# Redesigning a minibinder against a DUF4303 protein

The target is a DUF4303 domain-containing protein from Gammaproteobacteria: MSFQKLQQKIVAAGKKAFPAIRAQHPDEQFYFFGLYTSGSYSYVTPTCSTYQGLKEVVEAYQTEAYFAAMPKDELVKSLKWSPCDSPLHTEGEDYFEELDAELLFIDEELDRLYSGKPDEKEVDAFVHQIENCLIQAMKELDAAGVFGTPEERAQVTLGIMMGDQSTEDRIRFVKALNPPDLAEQFVLDQAEF

The starting binder has 86 residues: RELYEDMKFRKKAEQAVDKAEARIRLKLRFPNPDDDDPDDGDDKFAEIREKLREKMRKFYRMMRNGKISPDDVIPILAALLKELLR

Computed backbone of the complex, before any changes:
Amino acid sequence: MSFQKLQQKIVAAGKKAFPAIRAQHPDEQFYFFGLYTSGSYSYVTPTCSTYQGLKEVVEAYQTEAYFAAMPKDELVKSLKWSPCDSPLHTEGEDYFEELDAELLFIDEELDRLYSGKPDEKEVDAFVHQIENCLIQAMKELDAAGVFGTPEERAQVTLGIMMGDQSTEDRIRFVKALNPPDLAEQFVLDQAEF
Amino acid sequence: RELYEDMKFRKKAEQAVDKAEARIRLKLRFPNPDDDDPDDGDDKFAEIREKLREKMRKFYRMMRNGKISPDDVIPILAALLKELLR
Repeated sequence: MSFQKLQQKIVAAGKKAFPAIRAQHPDEQFYFFGLYTSGSYSYVTPTCSTYQGLKEVVEAYQTEAYFAAMPKDELVKSLKWSPCDSPLHTEGEDYFEELDAELLFIDEELDRLYSGKPDEKEVDAFVHQIENCLIQAMKELDAAGVFGTPEERAQVTLGIMMGDQSTEDRIRFVKALNPPDLAEQFVLDQAEF
Repeated sequence: RELYEDMKFRKKAEQAVDKAEARIRLKLRFPNPDDDDPDDGDDKFAEIREKLREKMRKFYRMMRNGKISPDDVIPILAALLKELLR
């Protein structure tokens, strides 16, 4: 298996998934489209966010006493870029199910790299190859127009998200995938953390 | 078949862990304002955050390496939640 083949399969799945997700939510305003993976890279799914979904998740959190006591504006800011909290998180994942077998070569290589005393530079280099695969897949999807008309695309941010992700890494992905104006706004939103 | 079912269980377990982590991080960003000792509470939250990060990295590696069976995932997730909600 190669990253080139994995990239091709992600693009094929995304060409089906993202238009289907958009079609299921025609009255919603999307602000984020992305790929989501675990800290072990054992799966890749879509993750999407809309302002309507953000409102829903904020209201759901406010039914709990702990979060009901929080200022609403701070809760909104914290949830806006939290993909696991989006009602649309992993929607469309069925299109990605065949990728689980294709990801096994990553699982095997990470196994090898973490056996014994892991070399941090060797691990980072392999993780960088995984990240570049995901970035190139999203760039191909963007070029294919799956994220909307040019006017719609100008109002959404693309990203790659994962468990245990640093703010620095999410900014790096957003900068790689978006026009400078959108990336700069995303950076400003992260500074409130 | 057996591999396929293990892969589906592992995927769902990792998704559940990721969702739990996101919620834990949210609580750590907004500590309980009724804390009687905010300085002690800040040290406690910092310690919990570091322990959580260390456990999550080890957990992901152990699941990927097959050293944790699917049956181990739920008690580990429950232990993480108990630690945070204590």

The site includes a serine-rich target loop (S38 to Y43), an acidic helix (D100 to D111), a largely hydrophobic patch (Y61, Y66, F67, L75) and a loop around D164. The binder lays helix 1 across these features, with further contacts from the following loop and helix 3. All structures and binding outcomes here are computed predictions, not laboratory measurements.

## Step 1: E21G + Y60L + R64K

Binder E21 hydrogen-bonds to the backbone of target D164, despite their like charges. In helix 3, Y60 rests against target G39, while R64 contacts target D107 and L110 and forms a salt bridge with D111.

In essence, these replacements reduce predicted binding. The variant has no reliable placement, so its contacts cannot be read. Glycine may loosen helix 1, and lysine keeps arginine's charge but offers fewer hydrogen bonds. The starting binder remains the best design so far.

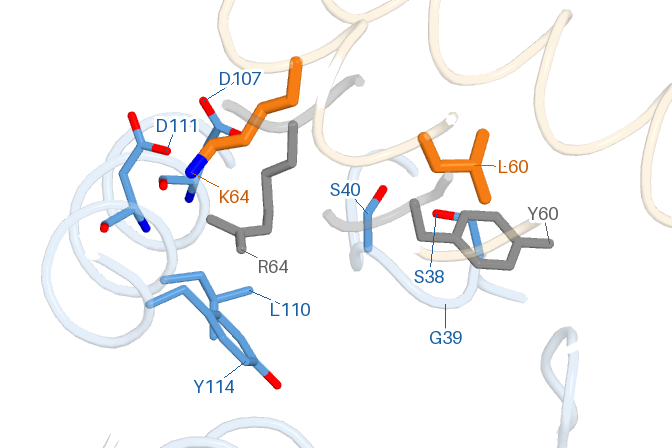
R64K and Y60L, laid onto the earlier design's pose near target G39, D107 and D111, with old side chains gray, new ones orange and target residues blue. Only one of the repeated predictions is pictured each time, with dashes for its possible hydrogen bonds; only those that persist from model to model count as bonds in the text.

## Step 2: Q15E + E21A + R25F + R53E

Binder Q15 lies against target Y43 and hydrogen-bonds to E93. Binder E21 and R25 bond to the backbone of target D164 and Q165, respectively, and binder R53 grazes D164.

Per the model, binding moves downward relative to the best design so far. The pose is uncertain, but two new glutamates near acidic target residues could cause repulsion. The set is dropped.

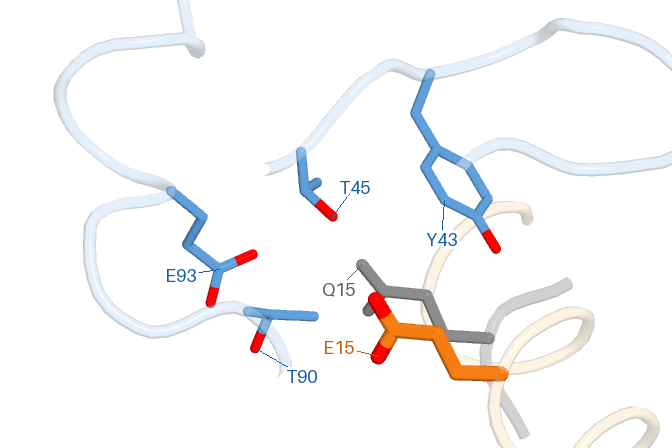
Q15E with target Y43, T45, T90 and E93.

## Step 3: E14L + E21D + R57W

Binder E14 hydrogen-bonds to target S38, S40 and S42. Binder E21 bonds to the target's D164 backbone, and R57, in helix 3, only brushes that residue.

The effect on predicted binding is to weaken it, and the variant is discarded. No dependable pose emerges. Leucine cannot accept hydrogen bonds from the serine hydroxyls, which is a plausible cause, although the other replacements may contribute.

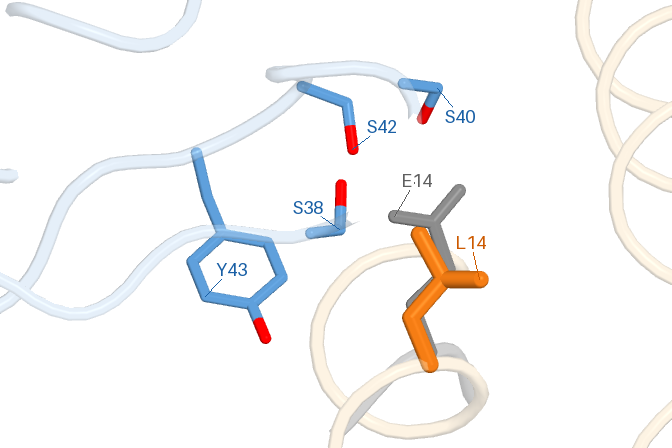
E14L with target S38, S40, S42 and Y43.

## Step 4: L28A + P38Y

Neither binder L28, at the end of helix 1, nor P38, in helix 2, holds a consistent contact with the target.

Introducing this pair leaves predicted affinity about the same. The new side chains also stay clear of the target, which probably explains the result. Elsewhere, binder R10 gains a hydrogen bond to target S40, binder R64 trades target D111 for E108, and binder E21 loses its backbone bond. The starting design is kept.

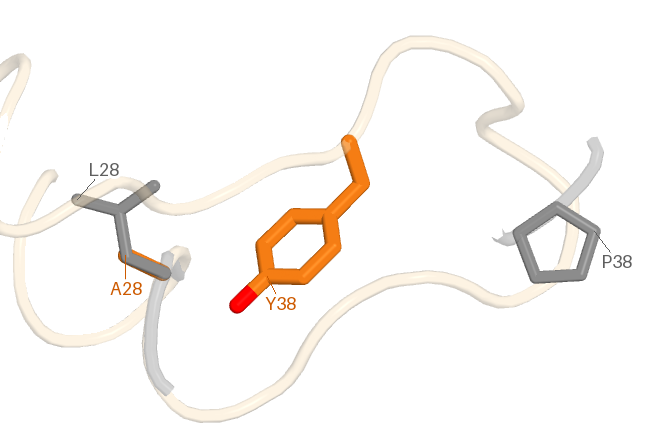
L28A and P38Y, with no target residue close enough to be drawn.

## Step 5: L3E + R29Q + R53F

Binder L3 and R53 lightly touch target L104 and D164, respectively. Binder R29, in the loop after helix 1, rests on target F193.

On balance, the set is a predicted loss for binding and is not kept. The pose is unresolved, and the modest original contacts explain little. Removing two positive charges and adding a negative one may be unfavorable at this acidic site.

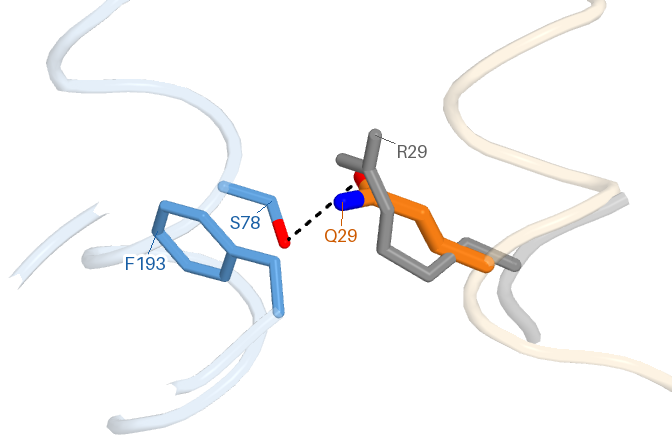
R29Q with target S78 and F193.

## Step 6: K11Q + K27M + R29I + Y60L

Binder K11 lies against target Y43 and forms salt bridges with E93 and D100. Binder K27 contacts target Y66 and F67, bonding to Y66 through its own backbone. Binder R29 and Y60 touch target F193 and G39, respectively.

These replacements leave modelled binding essentially as it was. Q11 keeps the contact with target Y43 and hydrogen-bonds to D100 and the S42 backbone, while binder K8 gains a salt bridge to D100, perhaps offsetting those lost. M27 preserves the lysine's contacts, which evidently need no charge. I29 only skims the target, and L60 loses contact. Nothing is carried forward.

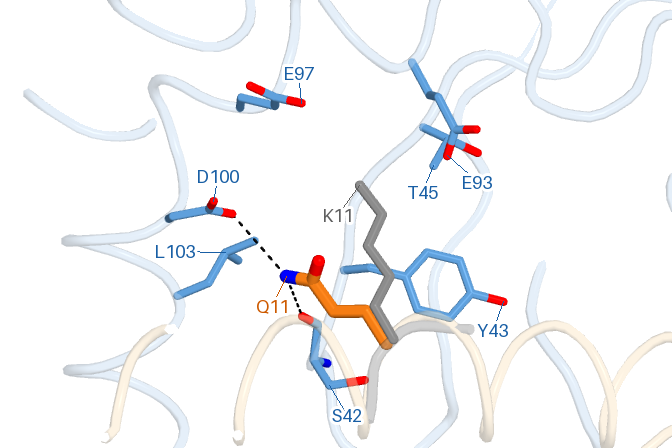
K11Q with target S42, Y43, E93 and D100.

## Step 7: K11I + E14T + D18Y + N32V

Binder K11 pairs with target E93 and D100, and binder E14 bonds to the target serines. One turn along, D18 contacts target Y36 and hydrogen-bonds to Y43. Binder N32, in the loop, grazes target Y66.

Per the model, binding moves sharply downward, with no trustworthy pose. Three successive turns of helix 1 lose their charged groups together, probably dismantling the central polar network. Threonine may be too short for the serines, and tyrosine too bulky for position 18. The set is rejected.

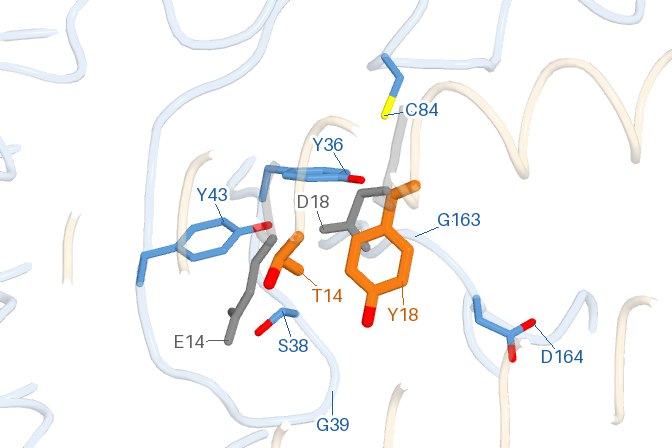
D18Y and E14T with target Y36, S38, Y43 and D164.

## Step 8: E14M + R25Y + R64E

Binder E14 engages the target serines, R25 bonds to the backbone of target Q165, and R64 pairs with target D111.

The replacements weaken predicted binding and are dropped. Without a credible pose, the reasons are tentative: methionine has glutamate's reach but lacks its carboxylate, and E64 would bring negative charge toward target D107 and D111.

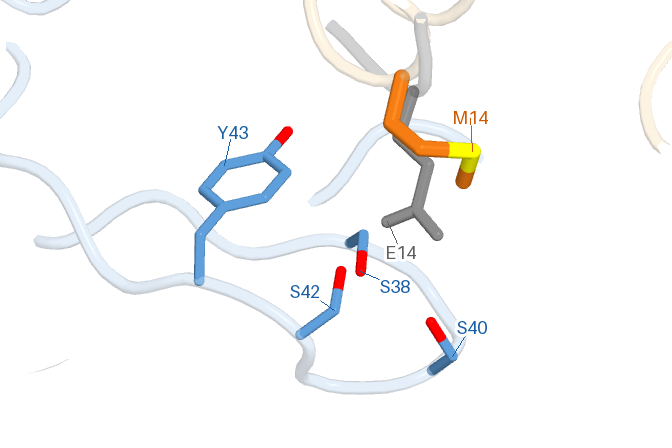
E14M with target S38, S40, S42 and Y43.

## Step 9: D18M + R53K

Binder D18 sits against target Y36 and bonds to Y43, while binder R53 makes marginal contact with target D164.

Introducing the pair lowers predicted affinity, and it is not adopted. The placement is again uncertain. Because R53K conserves charge, suspicion falls on the loss of a short hydrogen-bond acceptor at position 18, though neither replacement is tested alone.

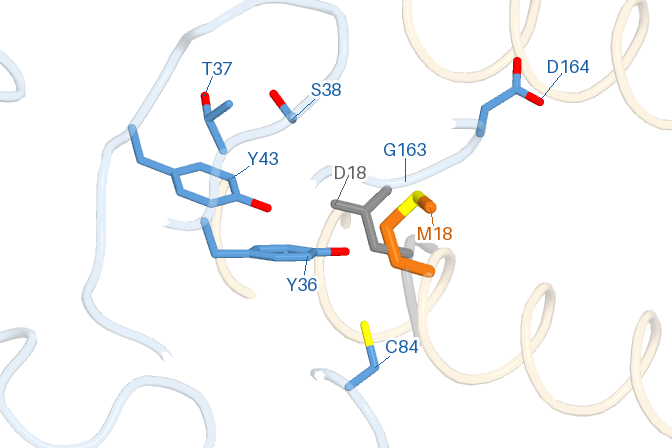
D18M with target Y36, S38, Y43 and G163.

## Step 10: Q15M + R29I + F30K + Y60L

Binder Q15 contacts target Y43 and E93, R29 touches target F193, and Y60 touches target G39. Binder F30 lies against target M70, E74 and S78, and its backbone bonds to Y66.

Overall, this is a loss for predicted binding, and the model cannot settle on a pose. R29I and Y60L were tolerated in step 6, which points toward Q15M, F30K or the combination. Methionine cannot reproduce glutamine's hydrogen bond to target E93. The starting design stands.

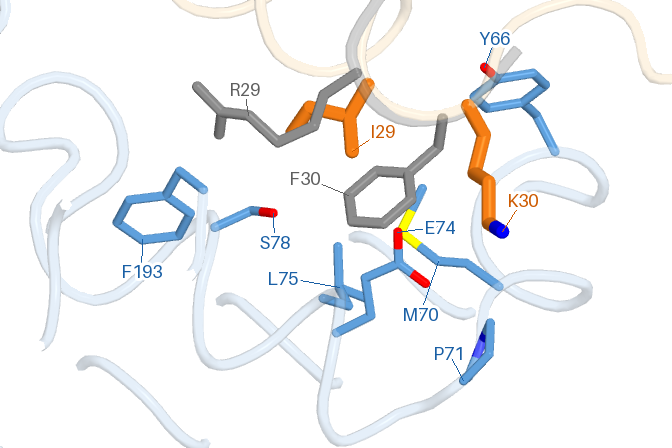
F30K and R29I with target Y66, M70, E74, S78 and F193.

## Step 11: L3A + L26V + F30K + P38Y

Binder L26 nestles among target Y61, F67 and L75, and binder F30 covers target M70, E74 and S78. Binder L3 brushes target L104, while P38 makes no lasting contact.

Put simply, the set greatly boosts predicted binding and gives the new best design so far. V26 retains target Y61 and F67 and exchanges L75 for S78, while K30 turns to target E192. A3 and Y38 have no stable partners. Binder D18 shifts its hydrogen bond from target Y43 to Y36 and reaches G163. Binder R23 meets target Y61, and binder R64 loses its salt bridge.

The smaller valine and the departure of phenylalanine may let this end of helix 1 seat better. F30K also appeared in step 10, however, and no single replacement can take the credit.

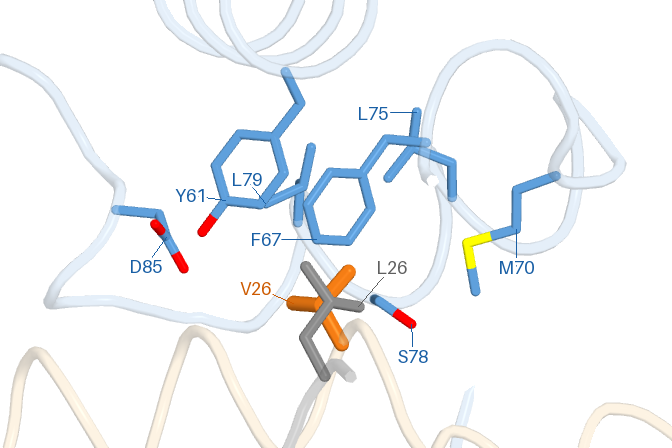
L26V with target Y61, F67, L75 and S78.

## Step 12: E14G + Y38F + R53V + G66A

Binder E14 still bonds to the target serines, and R53 now rests on target F193. Binder G66, in a loop, grazes target D111, and Y38 has no steady partner.

Per the model, binding falls far below that of the best design so far, and the pose becomes unreliable. Glycine removes the serine-binding side chain and favors helices poorly, making E14G a likely contributor. The step 11 design is retained.

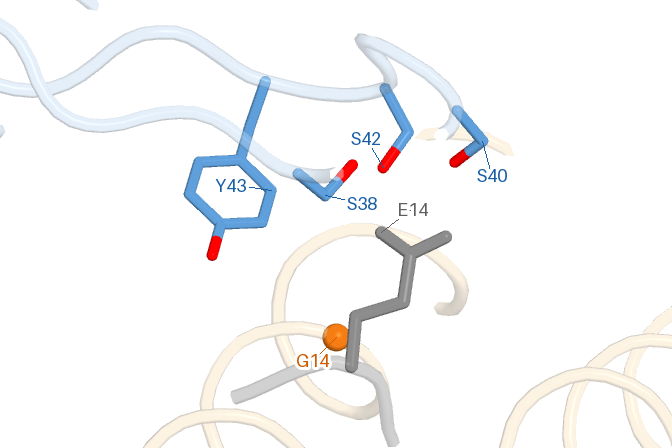
E14G with target S38, S40, S42 and Y43.

## Step 13: M7L + K11Q + E21M

Binder M7 touches target L104, and K11 contacts target Y43 and pairs with E93. Binder E21 bonds to the target's D164 backbone, close to that residue's negative charge.

These replacements strengthen predicted binding, and all are carried forward. The pose shifts. L7 contacts target S42, D100 and L104, while Q11 bonds to target D100 and the S42 backbone, with binder K8 again pairing with D100. M21 lies against target G163 and D164.

Methionine plausibly relieves repulsion while still covering the loop. The glycine and alanine tried earlier would offer little coverage, and aspartate keeps the charge. The individual contributions remain unseparated.

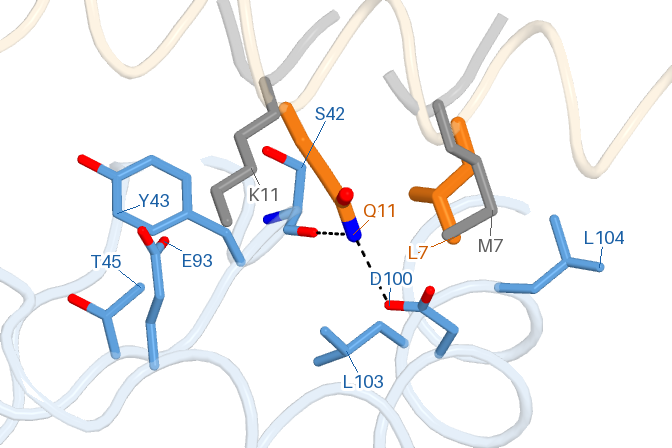
K11Q and M7L with target S42, Y43, D100 and L104.

## Step 14: Y4M + D42E

Binder Y4 rests on target D100. Binder D42, in helix 3, contacts target F193, including a backbone-to-backbone hydrogen bond, and sits near the like charge of E192.

Introducing the pair raises predicted affinity, giving a new best design so far. M4 keeps the contact with target D100. E42 still touches target F193 but now hydrogen-bonds to the side chain and backbone of T167. Its extra methylene may carry the charge away from E192 to a better partner, although Y4M could also help.

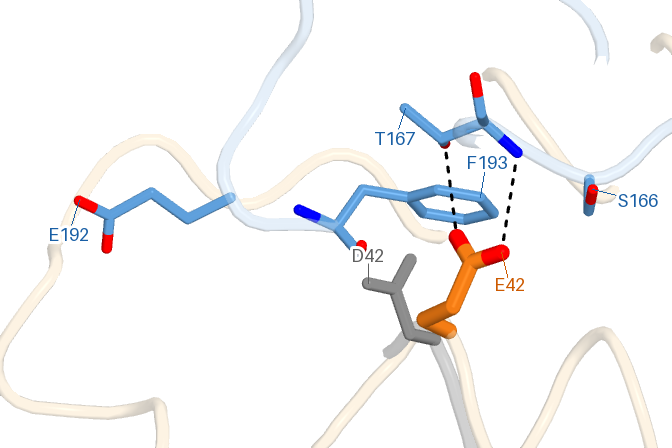
D42E with target S166, T167, E192 and F193.

## Step 15: K27M + L28A + R29I

Binder K27 contacts target Y66 and F67, and L28 now leans on target F193. Binder R29 forms a salt bridge with target E74, bonds to the backbone of E74 and D189, and touches S78 and A191.

Taken together, these are a large predicted loss for binding, and they are discarded. M27 preserves its contacts, but A28 loses target F193. I29 lies against target M70, E74 and S78 without any polar bonds, and binder E42 loses its bond to the T167 backbone.

Each replacement was tolerated in step 4 or 6, when L28 and R29 did little. They have since acquired contacts, which probably makes their removal costly.

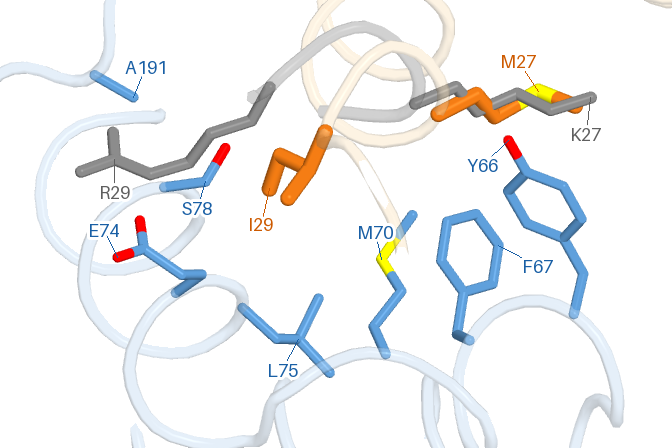
R29I and K27M with target Y66, F67, E74, S78 and A191.

## The resulting design

The best design overall comes from step 14: REAMEDLKFRQKAEQAVDKAMARIRVKLRKPNPDDDDYDDGEDKFAEIREKLREKMRKFYRMMRNGKISPDDVIPILAALLKELLR

It carries L3A + Y4M + M7L + K11Q + E21M + L26V + F30K + P38Y + D42E. Its interface is confidently modelled, and its predicted binding is far better than the start's.

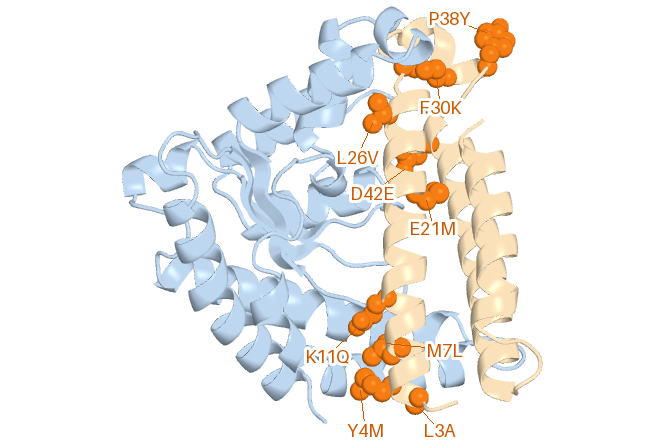
The whole final complex, with the target pale blue, the binder pale orange and side chains that differ from the start as orange spheres.

## What the target wants

The predictions favor a polar center on binder helix 1: glutamate at 14 for target S38, S40 and S42, with glutamine at 15 and aspartate at 18 beside target Y43. Every variant altering these positions fared worse, though always with other replacements present.

Around that center, the favored design has nonpolar side chains: leucine at 7 against target L103 and L104, methionine at 21 over target G163 and D164, and valine at 26 against target Y61 and F67. Glutamine at 11 and glutamate at 42 supply hydrogen bonds to target S42 and T167, respectively. Binder K8, R10, R53 and R64 meet target acids, R25 bonds to the target's Q165 backbone, and L28 and R29 hold target F193 and E74, respectively.

The predictions argue against stripping the polar center, adding negative charge opposite target E93, D111 or D164, and assuming that a replacement tolerated in one pose will stay harmless in another.